# Designing a nanobody against PST_2887

How does a binder cover a greasy patch while satisfying the acidic side chains and exposed backbone around it? That is the problem posed by this site on PST_2887, an uncharacterized protein from Stutzerimonas stutzeri. Every structure here is modeled, and every outcome is a prediction drawn from such a model, not a measurement.

Target sequence: MKRVALQSSSLRSLGYDPEQQILEVEFSSGALYRYEAVPPEVVQALLEADSLGRHFNQVFKPQHYRYWRID

Starting nanobody: QLQLVESGGGLVQAGGSLRLSCTASGRTGNMGWFRQGPGKEREFVASITSSGGNTYYADSVKGRFTISRDNAKNTLYLQMNSLKSEDTAVYYCAKVNLLLVLLFPNNVDGIDVWGKGTRVTVSS

Structure prediction before any mutation:
Amino acid sequence: MKRVALQSSSLRSLGYDPEQQILEVEFSSGALYRYEAVPPEVVQALLEADSLGRHFNQVFKPQHYRYWRID
Amino acid sequence: QLQLVESGGGLVQAGGSLRLSCTASGRTGNMGWFRQGPGKEREFVASITSSGGNTYYADSVKGRFTISRDNAKNTLYLQMNSLKSEDTAVYYCAKVNLLLVLLFPNNVDGIDVWGKGTRVTVSS
């Protein structure tokens, strides 16, 4: 999945597939995760947040989207 | 009615630095920089949220370029360091939709306000 790079201490890059509604997140550790059933408006809110990392931890993760790690 | 004017382009040696500016006639929201090299399609370089809180970069420029903004002056900046010949392009600022840039970084059809561009030439 194609991703854009972030300027963040915890998140390295972010990608989204609107047809499958899969959000792909690369962490600065190198870990790569996919979150399923993520609506595009949720991704837009994440991108527009004042702090993407804070929004990810405080707003996105509590929505408890199913996810799995990919290499 | 929104007008965007880029400046700061020029000729620079590889390894050098250059700072681009984009002055807007009014409120702009989320903004980005794009570039078009010789014989290439216009491509995404960097984007920034309305507040300036988040910045996003193409892999090819991360670590070398820094996007920033001064909302009091309605001005967007691109600091370009460690320039390479591959960075030679006409650089454009634009009002962007951040989701569309994420989904389609090389598809510029959704962008309705562009600047006129400023040329950057990096000599090898």

Residues are numbered sequentially, not by an antibody scheme. Initially, nanobody residues Y56, L98, L99 and L102 gather around target L47, while T49, S51 and N54 meet the target's stretch from E48 to L52. Each trial mutates the parent, meaning the best design so far.

## 1. N54Y

Nanobody N54, in CDR2, hydrogen-bonds to the backbone of target A49 and L52 and rests against L52. What does N54Y do?

It scores below the parent and is dropped. The mutant has no reliable pose, but a bulky ring probably cannot reproduce the compact amide's backbone bonds.

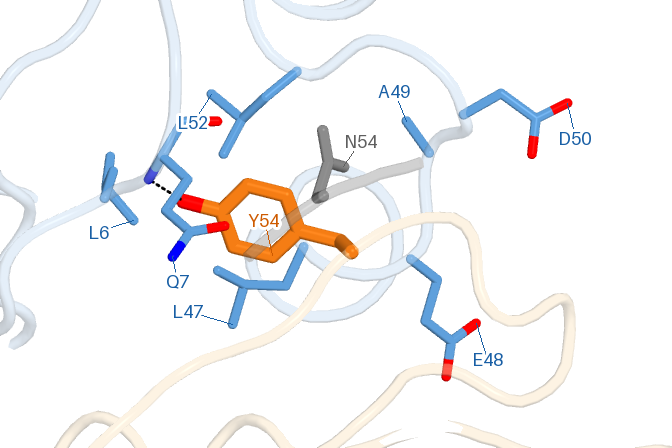
N54Y near target L47, A49 and L52, with the old side chain gray, the new one orange and target residues blue. Here and below, any dashes link polar atoms that lie close in one sampled model; a bond that most other predictions lack is treated as absent in the text.

## 2. N30Y

In CDR1, N30 only grazes target E48. How does N30Y fare?

The mutant scores about level with the parent, so N30 stays. Y30 hydrogen-bonds to E48 and lies against it, but the pose shifts. Nanobody F44 reaches target V4, while N54 and Y56 lose target L52. The gains and losses may cancel.

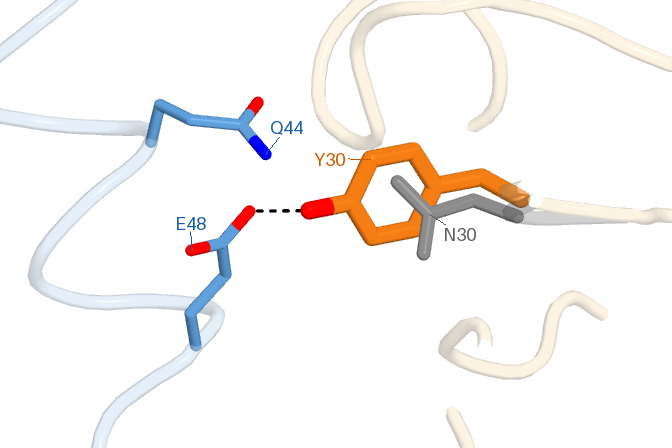
N30Y beside target Q44 and E48, with the old binder laid onto the new pose.

## 3. L102S

L102, in CDR3, sits against target V4 and L47. What follows from L102S?

Serine scores below leucine, which is retained. No dependable pose emerges. A short, polar side chain likely leaves this hydrophobic surface poorly covered.

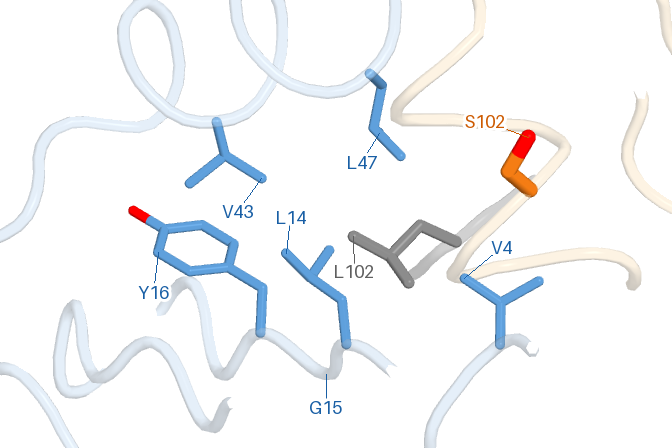
L102S among target V4, Y16, V43 and L47.

## 4. T49S

T49, near the start of CDR2, leans on target E48. What happens when T49S removes its methyl group?

The score hardly moves, and the parent stands. S49 just brushes target L47. Nanobody N54 gains a bond to the L47 backbone, while L99 loses target P40 and Q44. The methyl group appears dispensable.

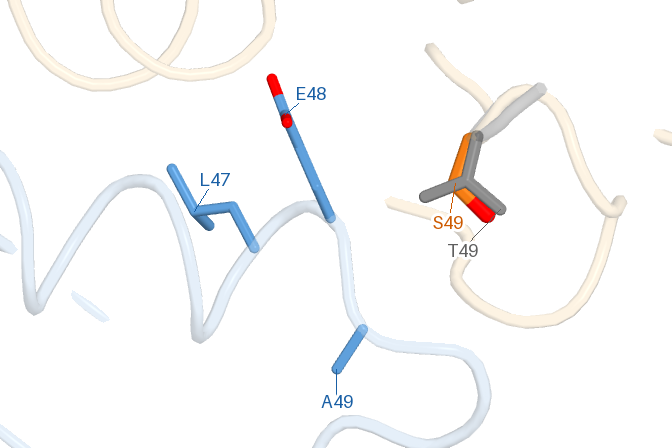
T49S next to target L47, E48 and A49.

## 5. N54V

N54V puts a small, branched hydrocarbon where the amide bonds to the backbone of target A49 and L52. How does it compare?

This mutant scores below the parent and is set aside. Its placement is uncertain. Since valine is compact, bulk alone seems an unlikely explanation, and the missing amide a more plausible one.

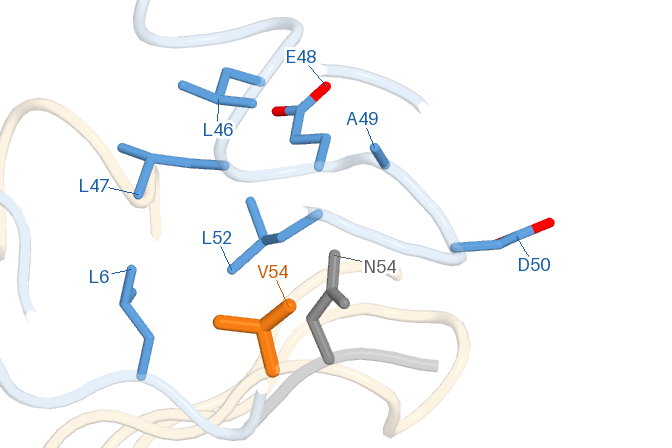
N54V near target L47, A49, D50 and L52.

## 6. T49E

Nanobody T49 touches target E48 with a small, neutral side chain. What is the effect of T49E?

The parent scores above the mutant and remains in place. The model finds no convincing pose. Glutamate could be repelled by target E48 and D50, or could simply be too long.

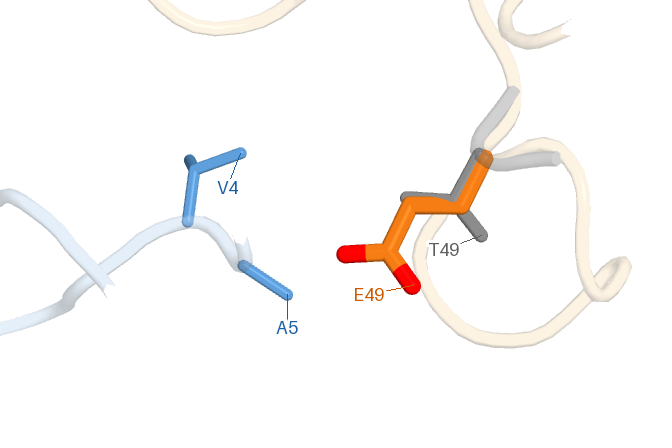
T49E with target V4 and A5, with the old binder laid onto the new pose.

## 7. N107D

N107, in CDR3, makes no lasting contact with the target. Does N107D matter?

The designs score about the same, and the mutation is not kept. D107 also stays clear of the target. Elsewhere, nanobody N30 gains a hydrogen bond to target E48, while N54 loses target L52 and Y57 loses its backbone bond to target A5. These changes may offset one another.

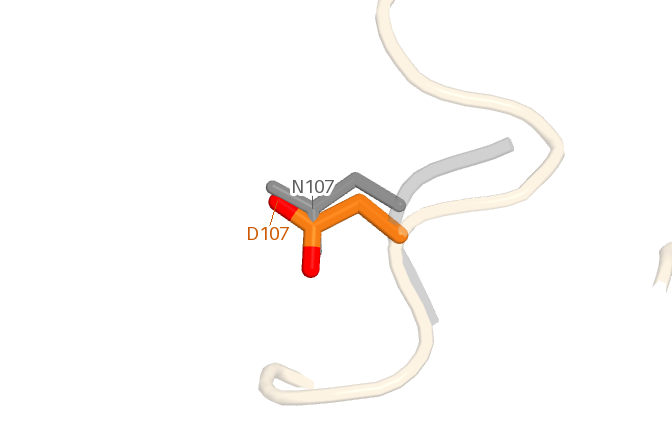
N107D, with no target residue close enough to draw.

## 8. G53N

G53, in the CDR2 turn, lies just within reach of target D50. What comes of G53N?

It roughly ties with the parent, so glycine stays. N53 settles against D50, nanobody N30 bonds to target E48, and L102 reaches target L14 and G15. However, nanobody N54 lets go of target L52, as does L98 of target E48, so the result looks like an even trade.

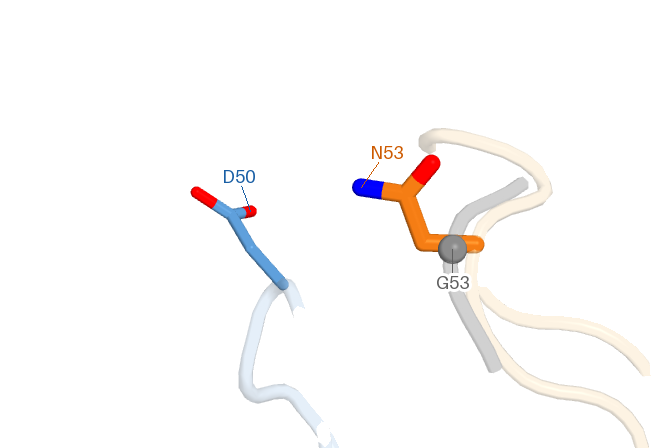
G53N beside target D50.

## 9. L100I

L100 belongs to the hydrophobic run in CDR3 but has no stable partner on the target. What does L100I change?

The mutant scores above the parent and replaces it. I100 has no stable partner either, so the contacts do not explain the gain. Branching closer to the backbone might favor a useful loop shape.

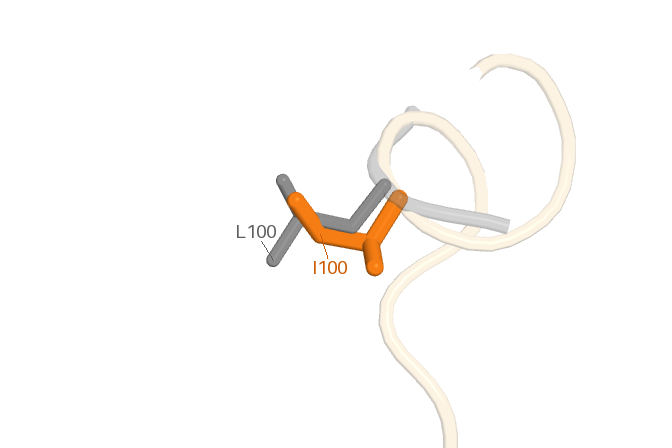
L100I, with no target residue close enough to draw.

## 10. T49K

T49K places a positive charge where threonine rests against target E48. How does the design respond?

It scores below the parent, and T49 is retained. The pose is unresolved. With both charges unfavorable and serine tolerated, size is a likelier constraint here than charge.

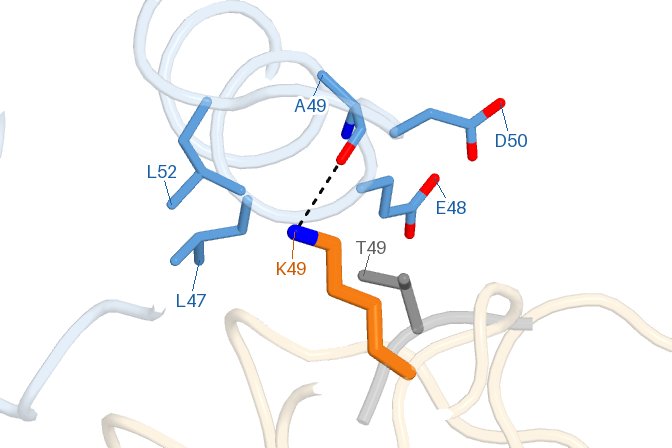
T49K near target L47, E48 and D50.

## 11. N54L

Leucine resembles asparagine in shape. What does N54L do at a position that touches target L52 and bonds to the backbone of A49 and L52?

Leucine scores far below the parent and is rejected. No trustworthy pose is found. Similar shape apparently cannot substitute for hydrogen bonding, perhaps because polar backbone groups would be covered without a partner.

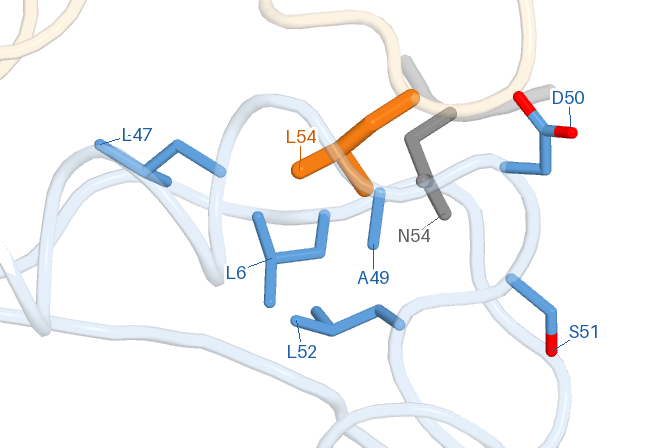
N54L near target A49, D50 and L52.

## 12. N107P

N107 still has no persistent target contact. What happens with N107P, which ties the side chain into the backbone?

This design scores far above the parent and takes over, carrying L100I with it. P107 itself only skims target K2. Elsewhere, the backbone of nanobody V101 now hydrogen-bonds to K2, L103 meets target R3, and N30 bonds to target E48. Packing is lost between nanobody Y57 and target Q7, K62 and target A5, and L98 and target L47.

Proline restricts backbone motion, so it may hold CDR3 in a shape suited to the target's N-terminal segment. Aspartate imposes no such restraint, which would fit its neutral result.

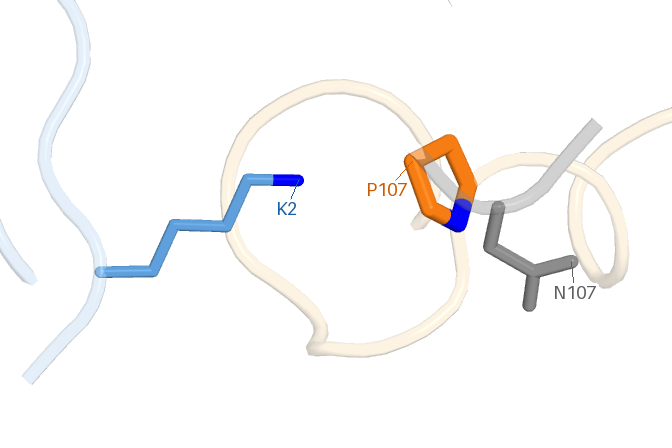
N107P beside target K2.

## 13. N54F

In this parent, N54 bonds to the backbone of target A49 and lies against L52. How does N54F fare?

The mutant scores far below the parent and is discarded. It cannot be placed with confidence. Like tyrosine, valine and leucine, phenylalanine lacks the amide that this stretch of backbone seems to need.

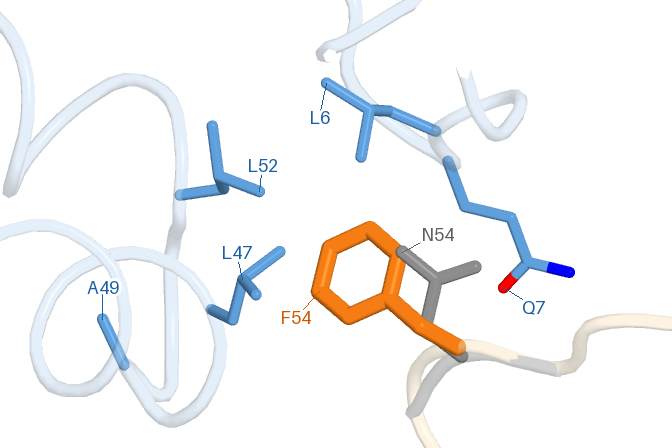
N54F near target L47, A49 and L52, with the old binder laid onto the new pose.

## 14. F104Y

In CDR3, F104 rests on target P18 and hydrogen-bonds through its backbone to target K2. What does adding a hydroxyl with F104Y do?

Tyrosine scores slightly above the parent and is kept. Y104 preserves those contacts and also lies against target Y16, while nanobody T55 gains a hydrogen bond to target Q7. No bond from the new hydroxyl to the target appears, so the small gain may reflect broader aromatic packing.

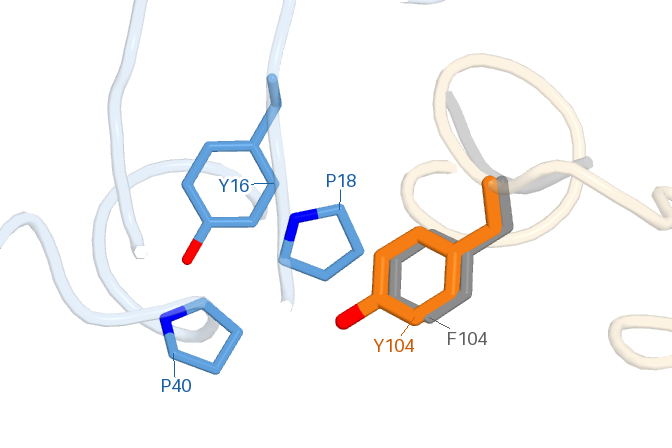
F104Y near target Y16, P18 and P40.

## The resulting design

The best design combines L100I, F104Y and N107P. It scores far above the starting nanobody, and its interface is predicted with confidence.

Final sequence: QLQLVESGGGLVQAGGSLRLSCTASGRTGNMGWFRQGPGKEREFVASITSSGGNTYYADSVKGRFTISRDNAKNTLYLQMNSLKSEDTAVYYCAKVNLLIVLLYPNPVDGIDVWGKGTRVTVSS

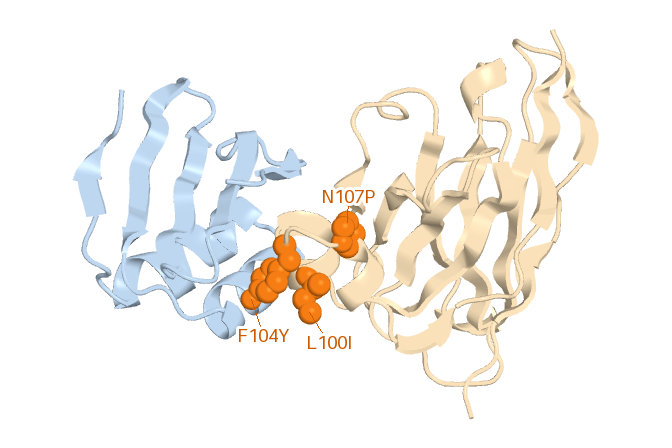
The whole final complex, with the target pale blue, the nanobody pale orange and the side chains of I100, Y104 and P107 as orange spheres.

## What this target wants from a binder

The predictions favor a hydrophobic center, with nanobody Y56, L99, L102 and L103 covering the surface around target V4 and L47. Of these, only L102 is tested, and serine there scores below leucine. An aromatic residue at 104 extends the coverage to target P18, with tyrosine slightly preferred.

At the polar rim, they favor compact, neutral side chains. Nanobody N54 bonds to the backbone of target A49 and scores above every replacement tried. N30, S51 and T55 hydrogen-bond to target E48, D50 and Q7, respectively, and nanobody position 49 suits threonine or serine. Avoid long, charged residues at 49 and aliphatic or aromatic ones at 54.

Within CDR3, the predictions favor I100 and especially P107. Neither makes much direct contact, so their benefit to predicted binding may come from shaping the loop that does.